Student: The target is LYR motif-containing protein 5, from Endopterygota: MAQPHRKAVLNLYKTLLYMGRDWPQGYDLFRKRLHKVFSKNSEESDPNKVLTMIKHGDFVVKEIEALYKLKKYRTIKRRYYDDN

The starting minibinder is: SKEEVEEILEDVEKLLDNLKKAFGLDPKMVEEVKEIIREVFKKVAESKDPKKEFEKLSEELEEKLDKVGEKYGMESLLMFLQLYIFIFFRFLN

Structure prediction before any mutation:
């Protein structure tokens, strides 16, 4: 039961780690909190609780992806042609 | 800026409403989380340097959200919410 979810847990971790990249001021704190979530999961033996964690993480990742695109667009638009 | 902080707060509250709907979250938990986030973001928005103020308040935010997560059995969800908030503050000027 736990093995079927191991790949999904690792993919979620990798995805979130990638999303926090290129943020020098807050990235260490971000990584510390990310590690805490997944360290707690490695101690969890109930596959239903692991699946619930994956579902929560996947939903939040999708929201971050949408937001990341929107906030990147808003930042570029506000700073109009700073990137010329 | 104060406007950007308020925009982030609105986006985080929308996320919480979406999570409540998607996962059938306890309304009491959602309101407790919103109250914690509003309190922190008010201090951040009123500060002269919102990004630094958020960095200072981030441990308090973590502790308060972790306690709510323990209370309602939603530890991982609220830890993911924290990550979402951190990513928002990445874009703050």

All structures and outcomes here are computed predictions, not measurements.

Would the first step, E59K in the binder, hurt its grip on the target?

Tutor: No, predicted binding holds steady. This helix 3 position only grazes target R33 with either charge, which may be why the reversal matters little. The starting design stays.

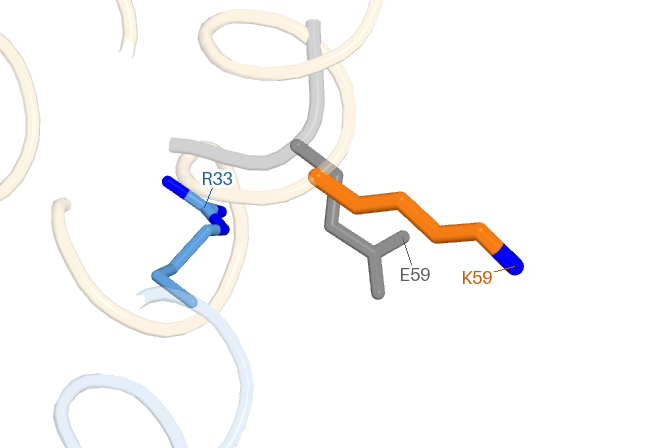
E59K beside target R33, with the old side chain gray, the new one orange and target residues blue. Here and below, any dashes link polar atoms that lie close in one sampled model; some don't hold up in repeat predictions, and the text doesn't count them.

Student: Is E75P+F86E+R90P enhancing, neutral or detrimental?

Tutor: Neutral in the prediction, so it is not kept. In binder helix 4, P75 has no steady contact, and P90 loses a hydrogen bond to target D22's backbone. Binder E86 gives up target W23, L29 and F30 but forms a salt bridge with R33, so gains may offset losses.

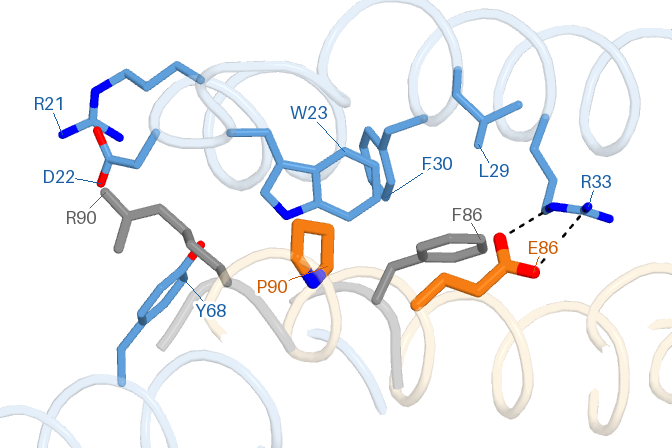
F86E+R90P with target D22, W23, L29, F30 and R33.

Student: Is complex formation favoured or disfavoured by I87K?

Tutor: Favoured, by prediction. The helix 4 isoleucine rests against target F30 and I64. Lysine instead lies along target M19 and Y68, hydrogen-bonds to Y68 and the M19 backbone, and forms a salt bridge with D22. Its long carbon chain and charged tip seem to suit a spot where greasy surface meets polar groups. I87K is carried forward.

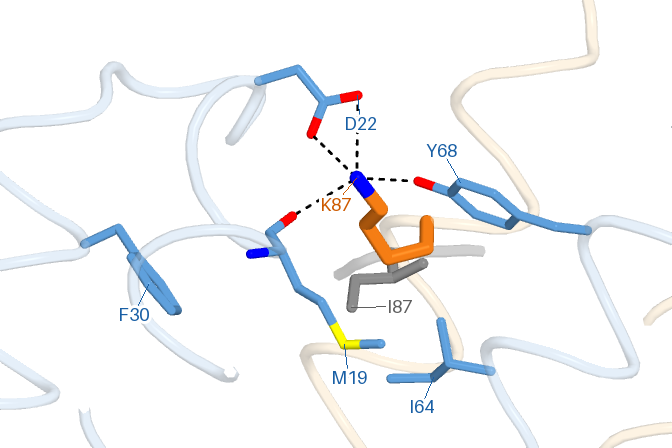
I87K with target M19, D22, F30, I64 and Y68.

Student: Should L19F+F23D+L83F be avoided?

Tutor: Yes, predicted binding drops sharply. In binder helix 1, F19 reaches more of the target, but D23 trades packing against target K55, H56 and F59 for a hydrogen bond to H56. In helix 4, F83 gains target L34 and loses M19 and I64. Either loss of packing could be responsible.

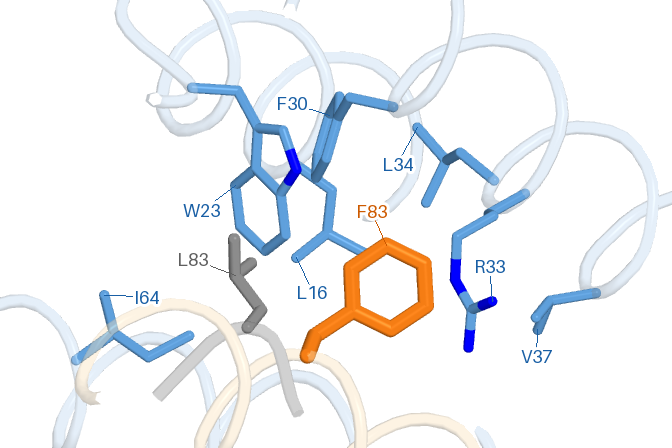
L83F with target W23, F30, L34 and I64.

Student: Would E7M+E75K+S76N make the binder better?

Tutor: Probably not; it looks far worse. Binder E7 and E75 lose their salt bridges to target R74 and K40, while binder N76 still meets target M53. Removing acids that face basic residues is a plausible cause, though no swap is isolated.

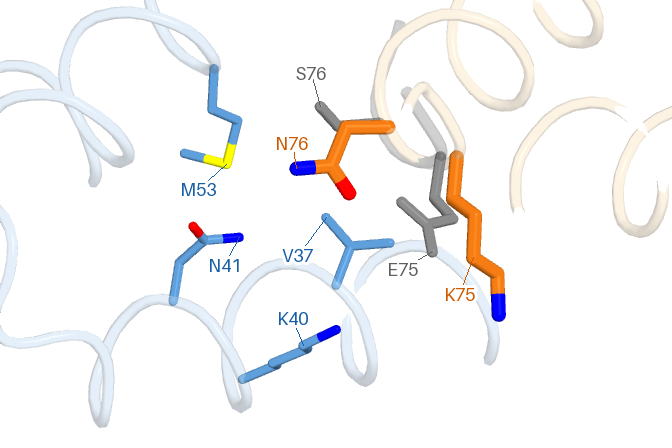
E75K+S76N with target V37, K40, N41 and M53.

Student: How does L83W+F88Q compare in affinity with the best design so far?

Tutor: It is predicted to fall short. Binder W83 adds target L16 and G20, and binder Q88 hydrogen-bonds to target K71. Yet binder M79, F80 and K87 lose touch with target F30, F38 and Y68, respectively. The bulky tryptophan may gain its contacts at its neighbours' expense.

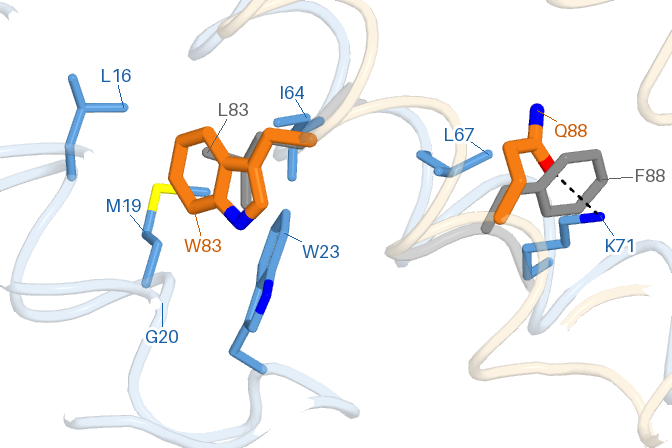
L83W+F88Q with target L16, M19, G20, W23, L67 and K71.

Student: Would L77Y+F86R+F91V hurt the binder's grip?

Tutor: Yes, it is expected to weaken binding greatly. Beforehand, binder L77 meets target H56, binder F86 meets target W23 and P24, and binder F91 meets target Y68 and K71. The variant cannot be placed reliably, so there are no new contacts to explain the drop.

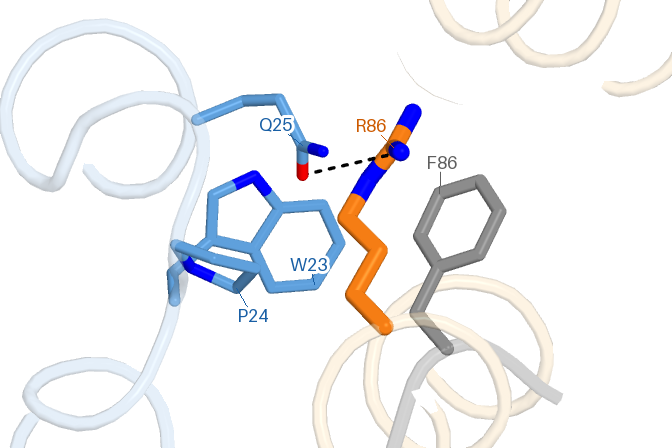
F86R with target W23, P24 and Q25.

Student: How would you classify the effect of E62T?

Tutor: As neutral for predicted affinity, and it is not kept. Binder helix 3 exchanges a salt bridge with target R33 for hydrogen bonds to target Q25, made by T62 and the backbone of S58. That looks like an even trade.

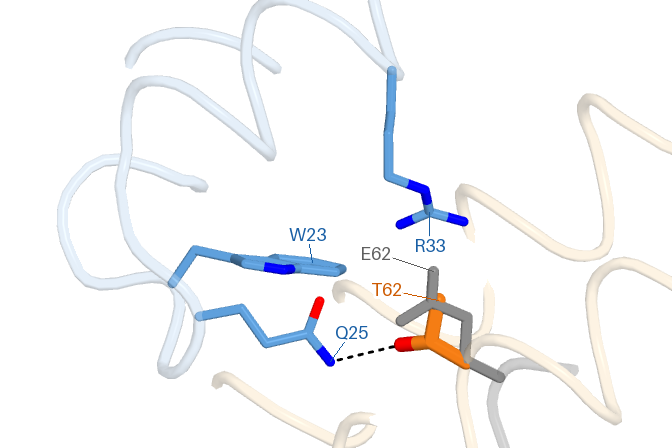
E62T with target W23, Q25 and R33.

Student: Does E4A+F80Q favour or disfavour the complex?

Tutor: It strongly disfavours it in the prediction, leaving no trustworthy arrangement. Binder F80 normally sits among target L16, F38, M53, H56, G57 and V60, a largely hydrophobic pocket ill suited to polar glutamine. That is the likelier cause, since binder E4's salt bridge to target R78 also disappears in earlier neutral steps.

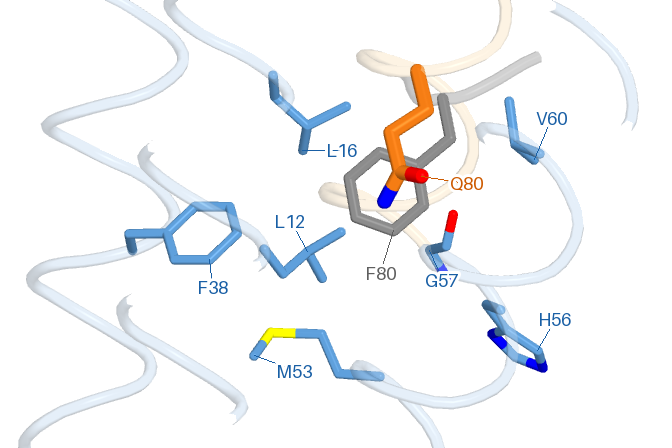
F80Q with target L16, F38, M53, H56, G57 and V60.

Student: Should M79F+F88A be avoided?

Tutor: No, it boosts predicted binding. Binder F79 keeps methionine's contacts with target F30, R33 and L34 and adds V37, suggesting that the ring covers this greasy patch more fully. Binder A88 loses target K71 and only brushes L67, so a ring there seems dispensable. Neither swap can be credited alone, and both join I87K in the best design so far.

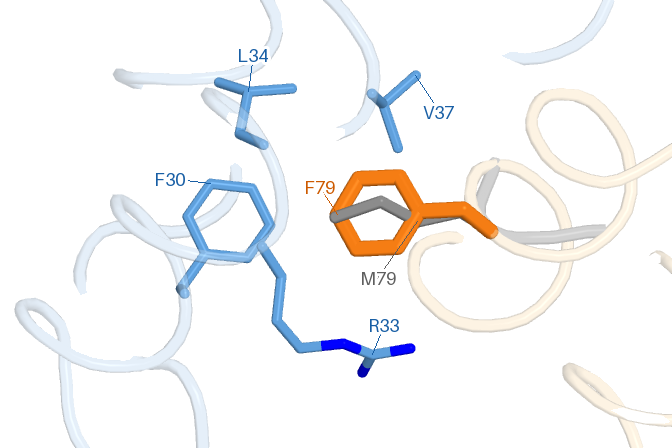
M79F with target F30, R33, L34 and V37.

Student: Would L15F+A22K improve the binder?

Tutor: Probably not; it looks unchanged and is set aside. In binder helix 1, F15 keeps target E63 and exchanges F59 for V60, while binder K22 leans on target F59 as alanine does. The packing seems rearranged rather than improved.

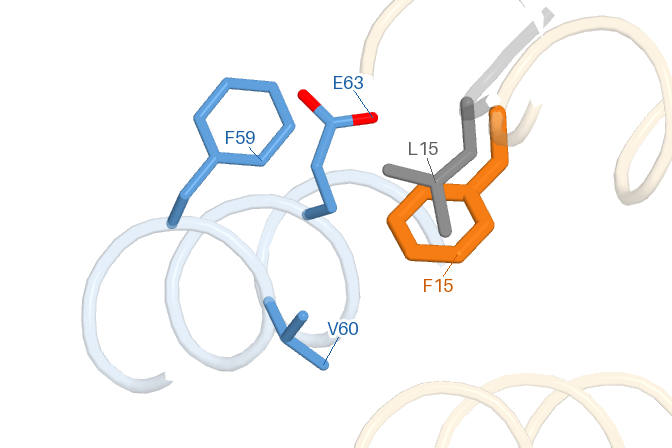
L15F with target F59, V60 and E63.

Student: How does F23V+F79L+F80H compare with the best design so far?

Tutor: Its predicted affinity falls far short, and no dependable placement emerges. The swaps remove the phenylalanines facing target F59, the patch around target V37 and the pocket by target L16. Smaller or more polar side chains probably fill these sites poorly, but the blame cannot be divided.

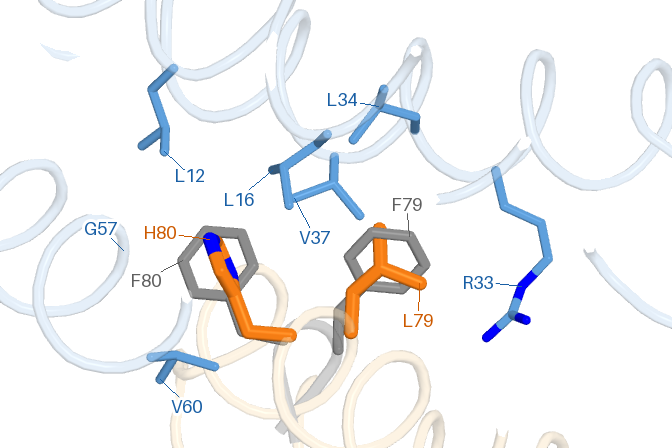
F79L+F80H with target L16, R33, L34, V37 and V60.

Student: Would L15F+E62Q loosen the grip?

Tutor: No, modelled binding holds steady, and the pair is not kept. Binder F15 again shifts from target F59 to V60. Binder Q62 stays against target W23 and replaces the salt bridge to R33 with a hydrogen bond, so an uncharged polar group appears adequate.

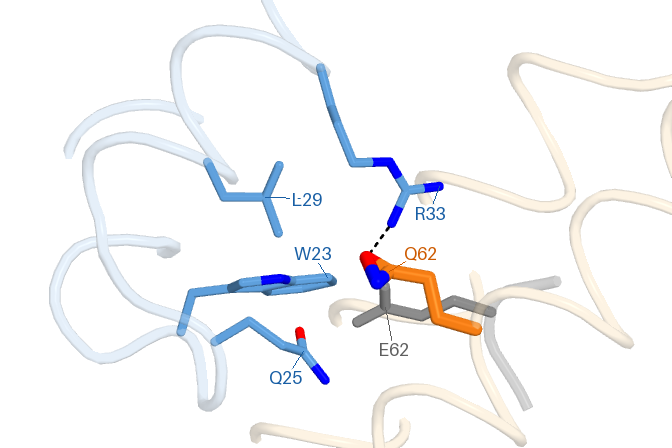
E62Q with target W23, Q25, L29 and R33.

Student: Is M74Y+F91Q enhancing, neutral or detrimental?

Tutor: Predicted neutral, so nothing is carried forward. Binder Y74, in a loop, finds no lasting partner. Binder Q91 lies against target Y68 and K71 just as phenylalanine does, suggesting that this position needs no aromatic ring.

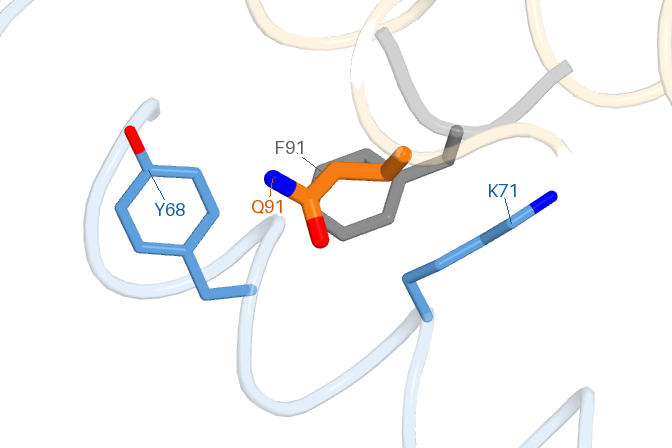
F91Q with target Y68 and K71.

Student: Is complex formation favoured or disfavoured by Q82A?

Tutor: Neither, by prediction, so Q82 stays in binder helix 4. Alanine drops the hydrogen bond to target R33, and binder D66 loses its salt bridge there too. New contacts, including binder E4 pairing with target R78, may compensate.

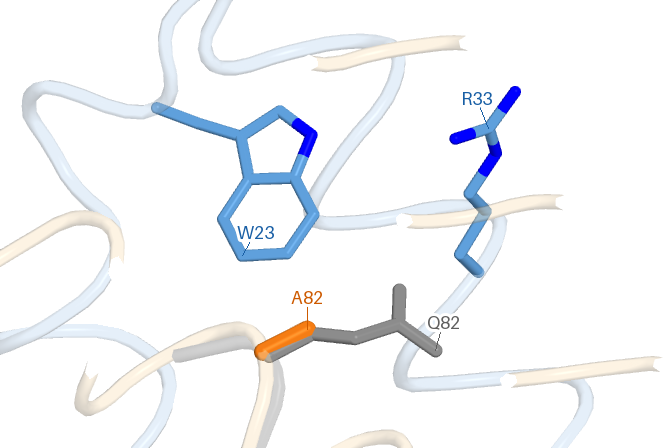
Q82A with target W23 and R33.

Student: Should L15K+L77S+L83F be avoided?

Tutor: Yes, computed binding falls steeply. Binder K15 gains a salt bridge to target E63, binder S77 a hydrogen bond to target H56, and binder F83 wider packing. However, binder N18 and A22 leave target F59, and binder D11 loses target R74. The local gains may come at the cost of how helix 1 sits.

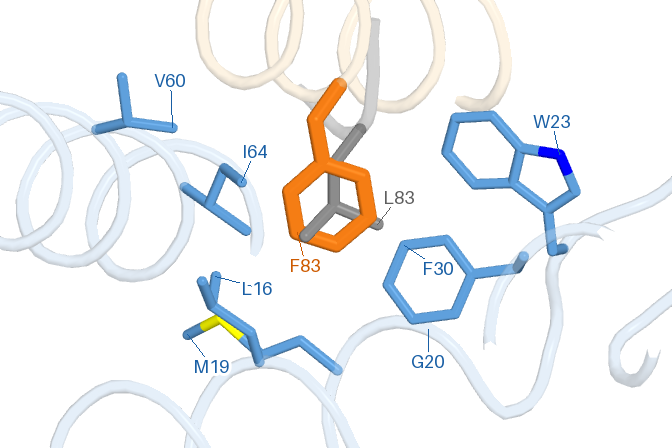
L83F with target L16, M19, G20, W23, F30 and I64.

Student: Would E59K improve the best design so far, now that it carries other swaps?

Tutor: Probably not; it again looks unchanged and is left out. The glutamate has no stable partner here, and lysine reaches target Q25, apparently too peripheral a contact to matter.

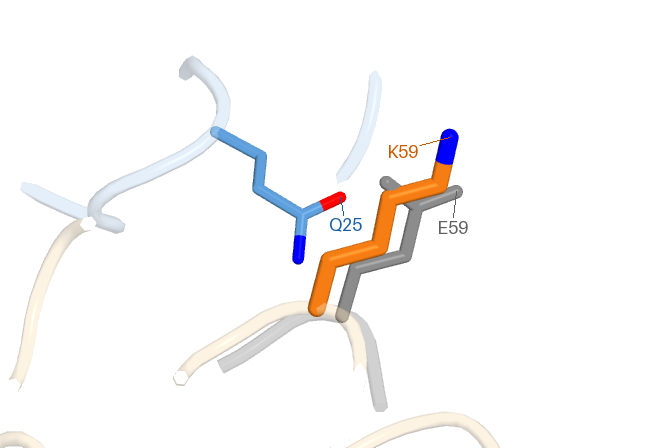
E59K with target Q25.

Student: How does L15F+V33A+F91I compare in affinity?

Tutor: It is predicted to outperform the best design so far, and all three swaps are kept. Binder F15 retains target F59 and E63, while A33 in binder helix 2 makes no steady target contact. Binder I91 keeps target Y68 and moves from K71 to L67. Binder A88 and L92 also settle against target L67, with L92 reaching target L70. The end of helix 4 may fit more closely, though F91I is never tried alone.

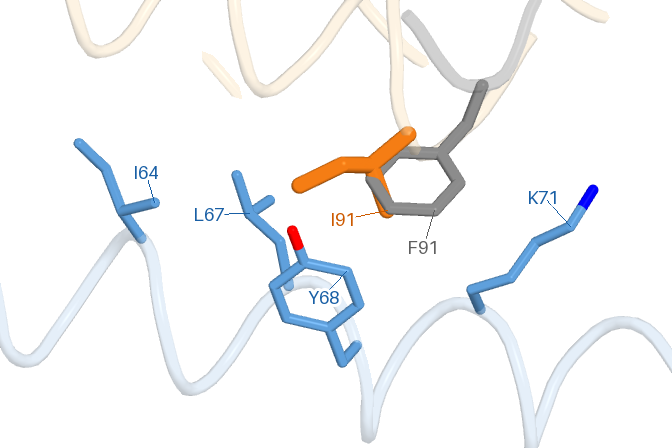
F91I with target I64, L67, Y68 and K71.

Student: Would F15K+E35K+K87I hurt the grip?

Tutor: Yes, predicted binding weakens greatly. Binder I87 still touches target I64 but cannot bond to D22 or the M19 backbone. Binder K15 loses target F59, and binder E7 and D11 lose target R74. Binder position 35 has no steady contact either way. The earlier gain from I87K alone suggests that reversing it explains part of the drop.

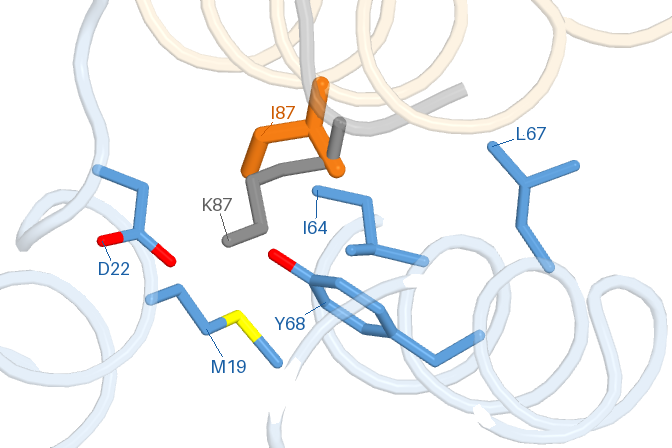
K87I with target M19, D22, I64, L67 and Y68.

Student: Which design is best overall?

Tutor: The one carrying L15F+V33A+M79F+I87K+F88A+F91I, which is predicted to bind far better than the start, with a confidently modelled interface. Its sequence is: SKEEVEEILEDVEKFLDNLKKAFGLDPKMVEEAKEIIREVFKKVAESKDPKKEFEKLSEELEEKLDKVGEKYGMESLLFFLQLYIFKAFRILN

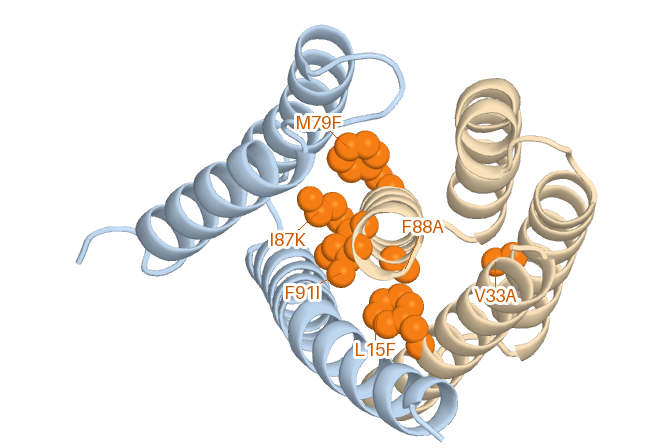
The final complex, with the target pale blue, the binder pale orange and side chains that differ from the start as orange spheres.

Student: What does this target want from a binder?

Tutor: The predictions favour a hydrophobic face on binder helix 4, with F80 in the pocket around target L16, F38 and V60, F79 over target L34 and V37, and a modest leucine at 83. The clearest single lesson is lysine at binder 87, reaching target D22 and the M19 backbone. Binder positions 88 and 91 need no rings, as alanine and isoleucine sit well against target L67.

On helix 1, they favour nonpolar side chains at 15 and 23 against target F59. Around that core, they favour acids at binder 7, 11 and 75, facing target R74, R78 and K40, while binder 59, 62 and 82 tolerate the swaps tried.

They disfavour designs with polar replacements for binder F80, aromatic bulk at 83, lysine at 15, no ring at 23, or the acids at 7 and 75 removed together. Each of those warnings comes from combined swaps, so the blame on any one position remains an inference.